User: The target is a nucleotidyltransferase from Magnetospirillum.

Target sequence: MGNLDRLRAHRDEILSLASRFGARNLRVFGSVARDEDNPSSDIDLLVEWSDQASLTDWVGFQQEAERVLGTRVDVVSEASLHWYVRDKILAEARPLP

Starting minibinder: MKKRKLSPEEQEIVYRELKRKSRELQEELAEALEEGDLEKLEEILEKMEELIEEAEEYENVTEKMLVRLGTVSRALIKLSKYLEKQ

Predicted complex (target, then binder):
């Protein structure tokens, strides 16, 4: 099962988790968004955090997403994107399938 | 200090090490936050600073490295603020 298929299969659960941890506007970027993923690829999620979200929320969401999806997940805050890559990442980012 | 320019192969090696180290720190962070281990949290903060400083040695970091470094930097800032309130 590829990472795109993992996201499709668990879309509603991931969105529910995100809401619980204060993450919204979830998108996928990186190899999955480019249709270049392979078995060793991580799932890269781009999120927007609520003002109330804490360091514990980021770590917790990443851990739970990994449990649900069965593979490595990197949860990246849109606010943390380096200026050099920001426009490229935002352009390639896609809603969860 | 003279910055190094990496070959494509060296870039991949450096990225894998940055990823490994940052993931290890994320796991330690989760555990230390759950336990309320302030001394461990300060150690983690220092290691995050070291990862960022190591990246300054390179002239041509990749997009993947920049995304990873941005995540570490944000975590460092949030952890620093968390520790100030303790």
């Amino acid at each position: 099962m590829g990472n795109l298929d993992r996201l499709r299969a668990h879309r509603d659960e991931i969105l529910s988790l995100a809401s619980r941890f204060g993450a919204r506007n979830l998108r996928v970027f990186g190899s999955v968004a480019r249709d270049e993923d392979n078995p060793s690829s991580d799932i890269d999620l781009l999120v927007e955090w609520s003002d109330q979200a804490s360091l514990t929320d980021w770590v917790g969401f990443q851990q739970e997403a990994e449990r649900v999806l069965g593979t490595r997940v990197d949860v990246v805050s849109e606010a943390s994107l380096h200026w050099y890559v920001r426009d490229k990442i935002l352009a390639e980012a896609r809603p969860l399938p | 200090m003279k910055k190094r320019k990496l070959s494509p192969e060296e870039q991949e090696i450096v990225y894998r090490e940055l990823k490994r180290k940052s993931r290890e720190l994320q796991e330690e962070l989760a555990e230390a936050l759950e336990e309320g281990d302030l001394e461990k949290l300060e150690e983690i903060l220092e290691k995050m600073e070291e990862l960022i400083e190591e990246a300054e040695e390179y002239e041509n970091v990749t997009e993947k490295m920049l995304v990873r470094l941005g995540t570490v930097s944000r975590a460092l800032i949030k952890l620093s603020k968390y520790l100030e309130k303790q």

Reply: Every effect described rests on a computed assessment of a modelled interface, so neither structures nor outcomes are measured.

User: The first candidate is L66S/V67S. Binder L66 rests against target H82, Y84 and V85, and V67 against target F29 and V76. What happens?

Reply: Predicted affinity decreases sharply. The binder cannot be placed reliably, so its new contacts are unknown. Two small polar serines probably cannot cover this largely hydrophobic patch. The starting design remains the parent sequence, which changes only when a candidate outperforms it.

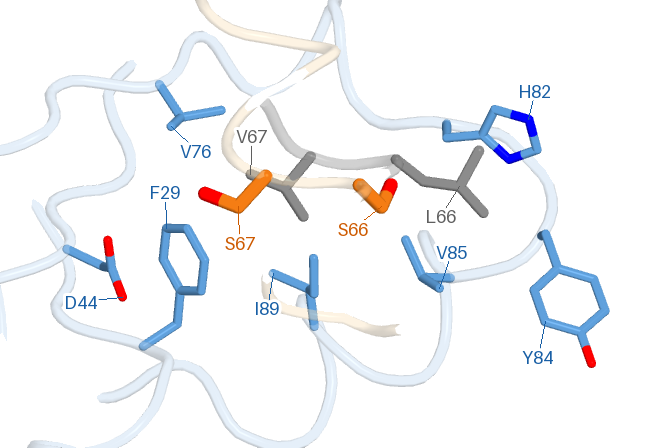
L66S/V67S beside target F29, V76, Y84 and V85, with old side chains gray, new ones orange and target residues blue. Dashes in these pictures mark polar contacts in a single prediction; only those that persist from model to model count as bonds in the text.

User: What about E63K/V67I? Binder E63 touches target V85 and forms a salt bridge with target K88, while V67 meets target F29 and V76.

Reply: This candidate is a far poorer predicted binder. Isoleucine adds target I89, while lysine keeps only V85. Losing the charge pair is the likelier cause, though neither replacement is tested alone.

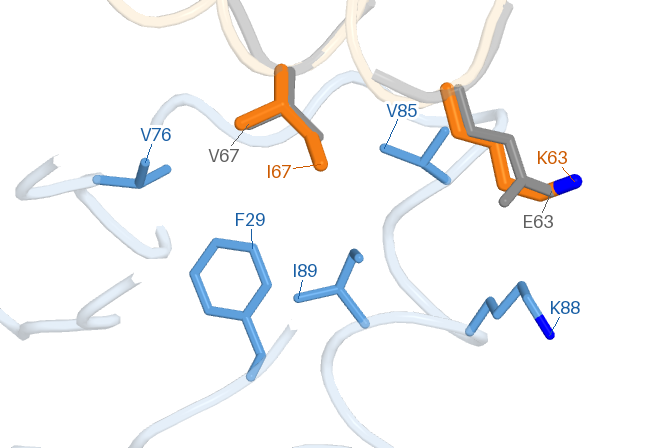
E63K/V67I with target F29, V76, V85, K88 and I89.

User: Next is R23Y/R74E. Binder R23 pairs with target E66 and D74, bonds to the V73 backbone and lies near R72. Binder R74 lies against target S77 and S80.

Reply: Predicted affinity is about unchanged, so neither is kept. Tyrosine hydrogen-bonds to target D42 and D74, and glutamate to target S77. These bonds may offset the lost salt bridges.

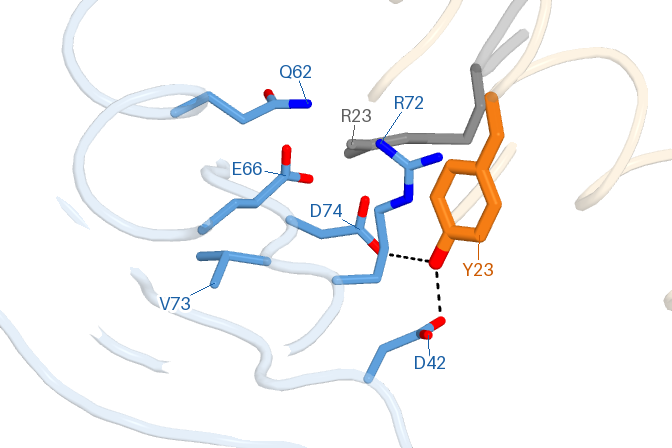
R23Y among target D42, E66, R72 and D74.

User: How does Q26M/K78E fare? Binder Q26 touches target W58 and hydrogen-bonds to Q62, and binder K78 leans on target L55.

Reply: It outperforms in silico and becomes the parent sequence. Methionine keeps the W58 contact without the hydrogen bond, and glutamate still meets L55. A flexible nonpolar side chain may suit the tryptophan ring better, but either replacement could be responsible.

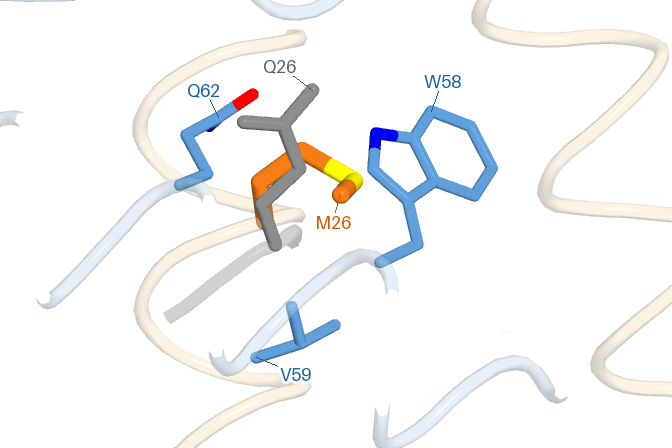
Q26M beside target W58, V59 and Q62.

User: And L29F/L79I? Both binder leucines contact target L55, and L29 also reaches target V59.

Reply: The pair is predicted to bind worse. Both new residues touch L55, but phenylalanine misses V59, and binder E27 loses its salt bridge to target R72. The altered shapes may shift how the helices sit.

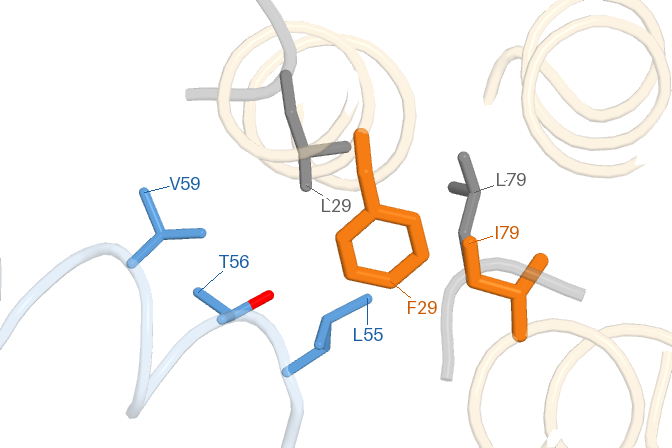
L29F/L79I around target L55, T56 and V59.

User: What does R23H/E78W do? Binder R23 now pairs with target D42 and D74, close to the positive R72, and binder E78 touches target L55.

Reply: Predicted affinity increases, and both replacements enter the parent sequence. Tryptophan spreads across target W49, A53, S54, L55 and W58, while histidine hydrogen-bonds to D42 and D74 and rests on R72. The broad ring plausibly buries more surface, and histidine may ease repulsion from R72. Their shares cannot be separated.

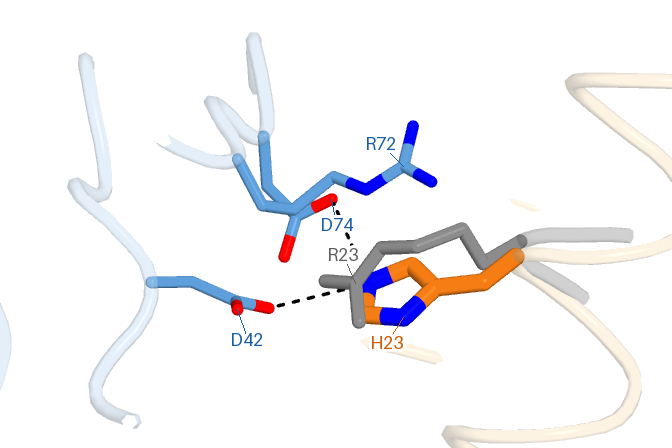
R23H with target D42, R72 and D74.

User: Consider E63F. Binder E63 still contacts target V85 and pairs with target K88.

Reply: It underperforms by a wide margin in silico. Phenylalanine touches target V85, K88 and I89 but cannot form a salt bridge. Together with the earlier lysine, this suggests that negative charge matters more here than added hydrophobic contact.

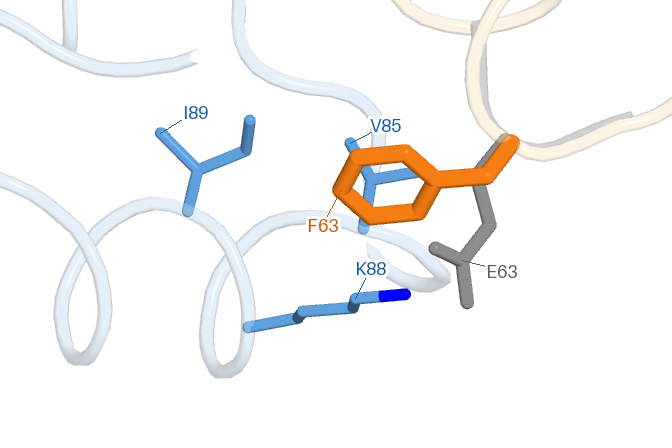
E63F near target V85, K88 and I89.

User: What about R68K/L79T? Binder R68 forms a salt bridge with target D74, and binder L79 sits against target L55.

Reply: This is a poorer predicted binder. Both interactions persist, so the contacts alone do not explain it. Threonine's smaller nonpolar surface or lysine's different geometry might contribute.

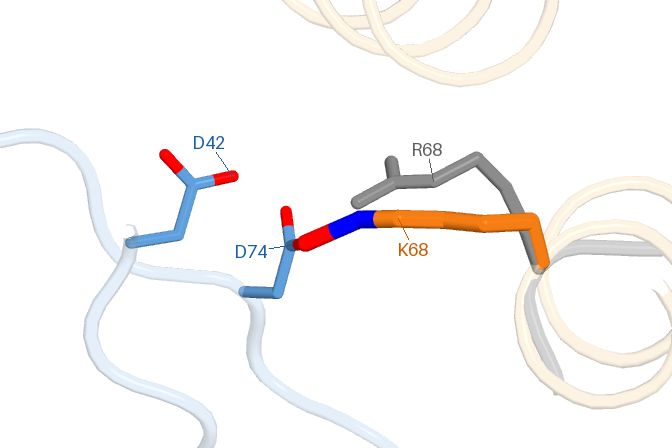
R68K beside target D42 and D74.

User: In A30E/R68Q, binder A30 only grazes target V59 and Q63, while R68 is the partner of target D74. What is predicted?

Reply: A large decrease in predicted affinity. Glutamate contacts V59 and hydrogen-bonds to Q63, but glutamine hardly reaches D74. The lost salt bridge may be costly, as may a charge beside the nonpolar valine.

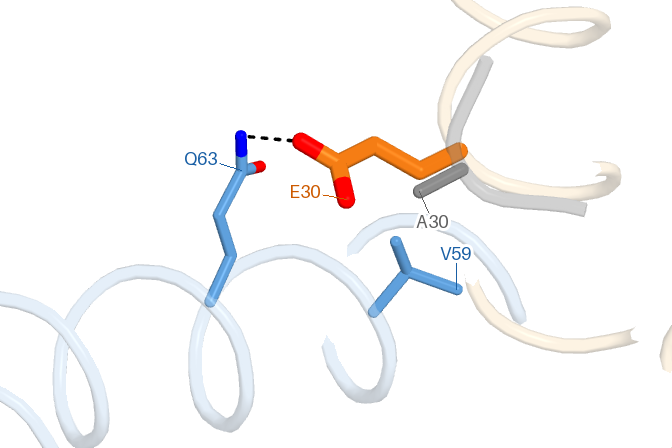
A30E next to target V59 and Q63.

User: And R68Y/W78E? Binder R68 pairs with target D74, and binder W78 covers target W49, A53, S54, L55 and W58.

Reply: The candidate is predicted to bind far worse. Tyrosine lies against D74 and hydrogen-bonds to target D44, while glutamate retains only L55. Giving up both the charge pair and the aromatic cover probably explains the drop.

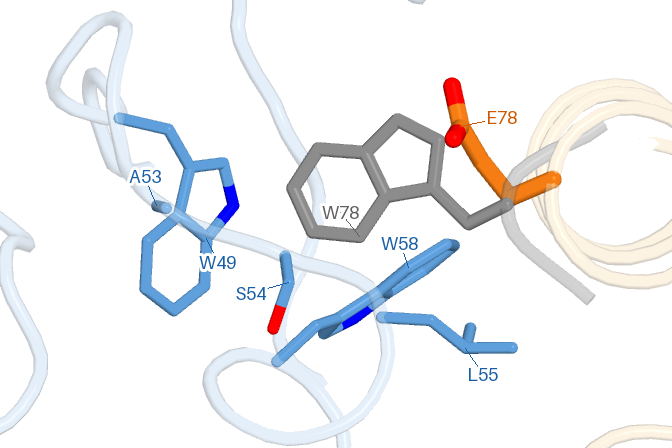
W78E with target W49, A53, S54, L55 and W58.

User: How about H23N/L33V? Binder H23 hydrogen-bonds to target D42 and D74 and touches R72. Binder L33 meets target L55 and V59.

Reply: In silico, it underperforms heavily. Asparagine bonds only to R72, and valine just brushes target L55 and T56. Both smaller side chains seem to fall short of their former partners.

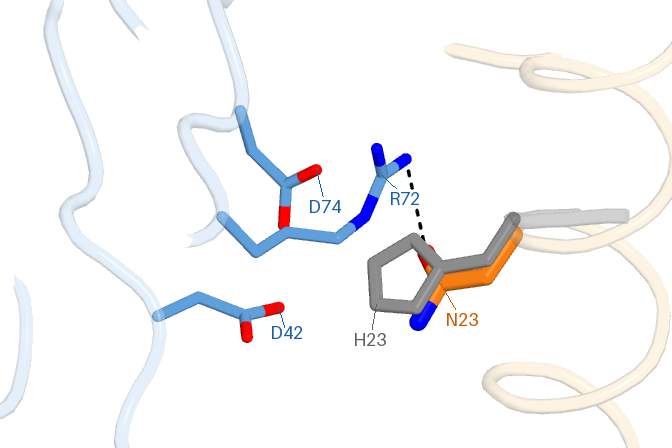
H23N among target D42, R72 and D74.

User: What follows from L66Y/A75G? Binder L66 lies on target H82, Y84 and V85, and binder A75 on target W58.

Reply: It performs about equally in silico, so the parent sequence stays. Tyrosine keeps all three partners, while glycine has little contact with W58. Position 66 apparently accepts another large side chain, although opposing effects could be cancelling.

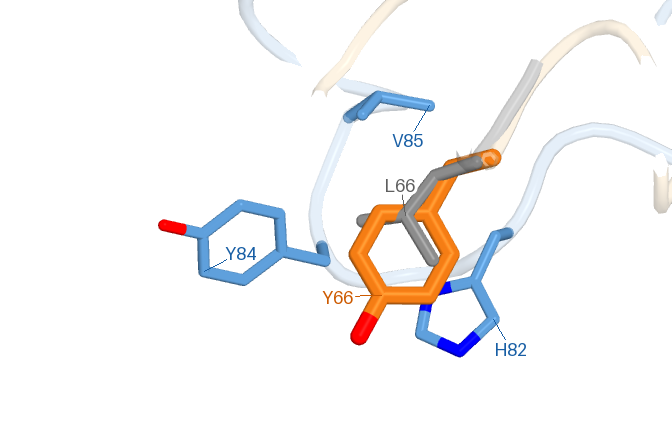
L66Y against target H82, Y84 and V85.

User: What about E27N, where binder E27 forms a salt bridge with target R72?

Reply: Predicted affinity holds roughly level, and the replacement is not kept. Asparagine hydrogen-bonds to R72, which seems an adequate substitute for glutamate's charge pair.

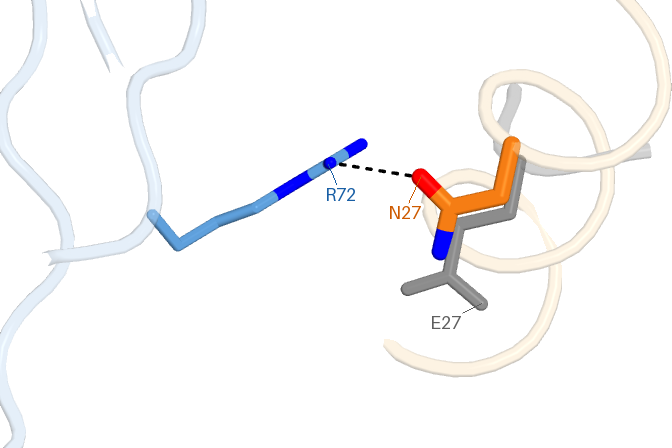
E27N beside target R72.

User: Next is R68D/R74G. Binder R68 pairs with target D74, and binder R74 runs along target W58, S77 and S80.

Reply: It is predicted to bind worse. Aspartate puts a like charge near D74, and glycine gives up most of the packing, both plausible penalties. The decline is smaller than with R68Q or R68Y, hinting that their accompanying replacements contributed to those losses.

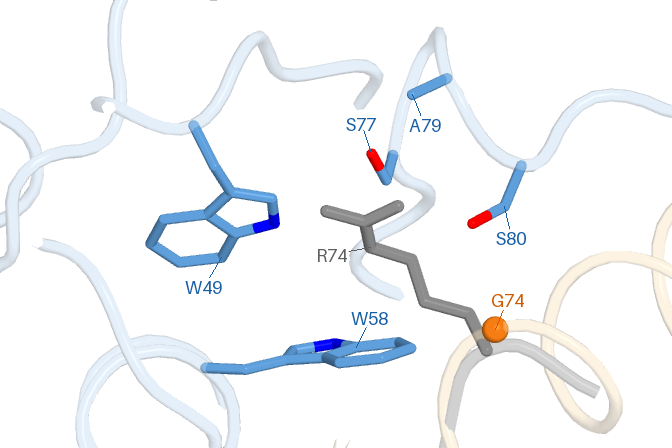
R74G near target W58, S77 and S80.

User: And E27D? Binder E27 still pairs with target R72.

Reply: This is a better predicted binder and becomes the parent sequence. Aspartate keeps the salt bridge despite lying near the negative target E66, and binder A30 gains contact with target Q63. The shorter acid may hold the charge pair while letting the helix settle closer.

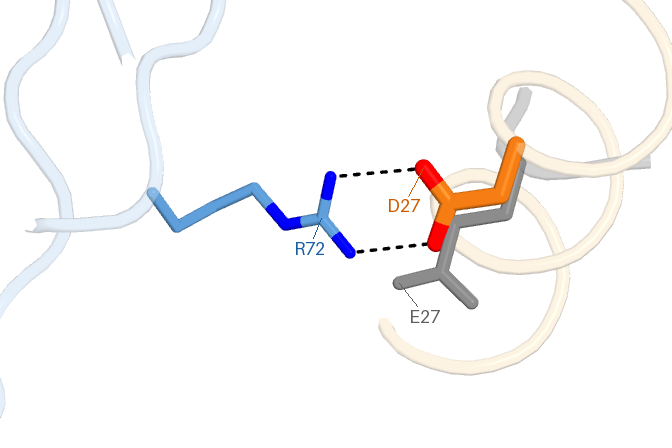
E27D beside target R72.

User: What does Y82L do? Binder Y82 rests on target L55.

Reply: Predicted affinity decreases. Leucine makes no consistent target contact, and binder L33 and W78 also lose some packing. Tyrosine's longer reach probably helps cover L55.

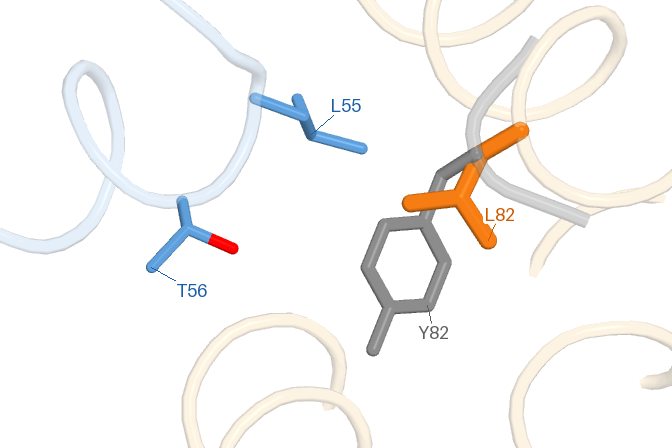
Y82L near target L55 and T56.

User: Which design comes out best overall?

Reply: The one carrying R23H/Q26M/E27D/K78W, which is predicted to bind far better than the start and has a confidently modelled interface.

Final sequence: MKKRKLSPEEQEIVYRELKRKSHELMDELAEALEEGDLEKLEEILEKMEELIEEAEEYENVTEKMLVRLGTVSRALIWLSKYLEKQ

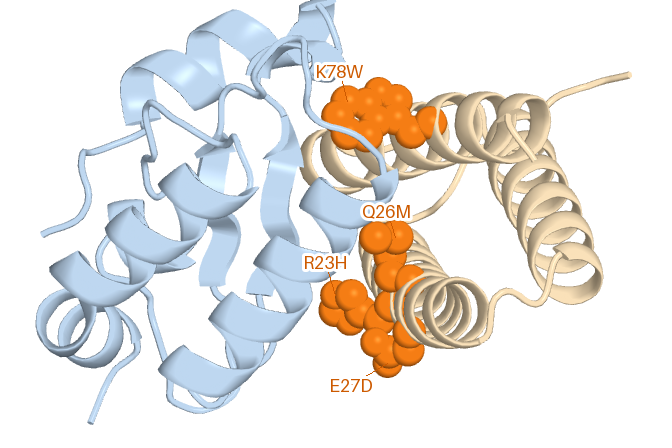
The whole final complex, with the target pale blue, the binder pale orange and side chains that differ from the start as orange spheres.

User: What does this target want from a binder?

Reply: The predictions favor nonpolar cover on two target patches. Around target L55, W58 and V59, the binder supplies M26, L29 and L33 from its first helix and W78, L79 and Y82 from its third, with large aromatics preferred at 78 and 82. Around target F29, V76, Y84 and V85, it supplies V67 and a bulky residue at 66, either leucine or apparently tyrosine.

Among polar binder positions, they favor glutamate at 63 for target K88, aspartate at 27 for target R72, and histidine at 23 and arginine at 68 for target D74. Only positions 27, 63 and 82 are tested singly, so the other preferences are less certain.

The predictions argue against removing the acid at 63, placing serines at 66 and 67, or shrinking the side chains around target L55. Extra contact does not reliably repay the loss of a well-placed charge.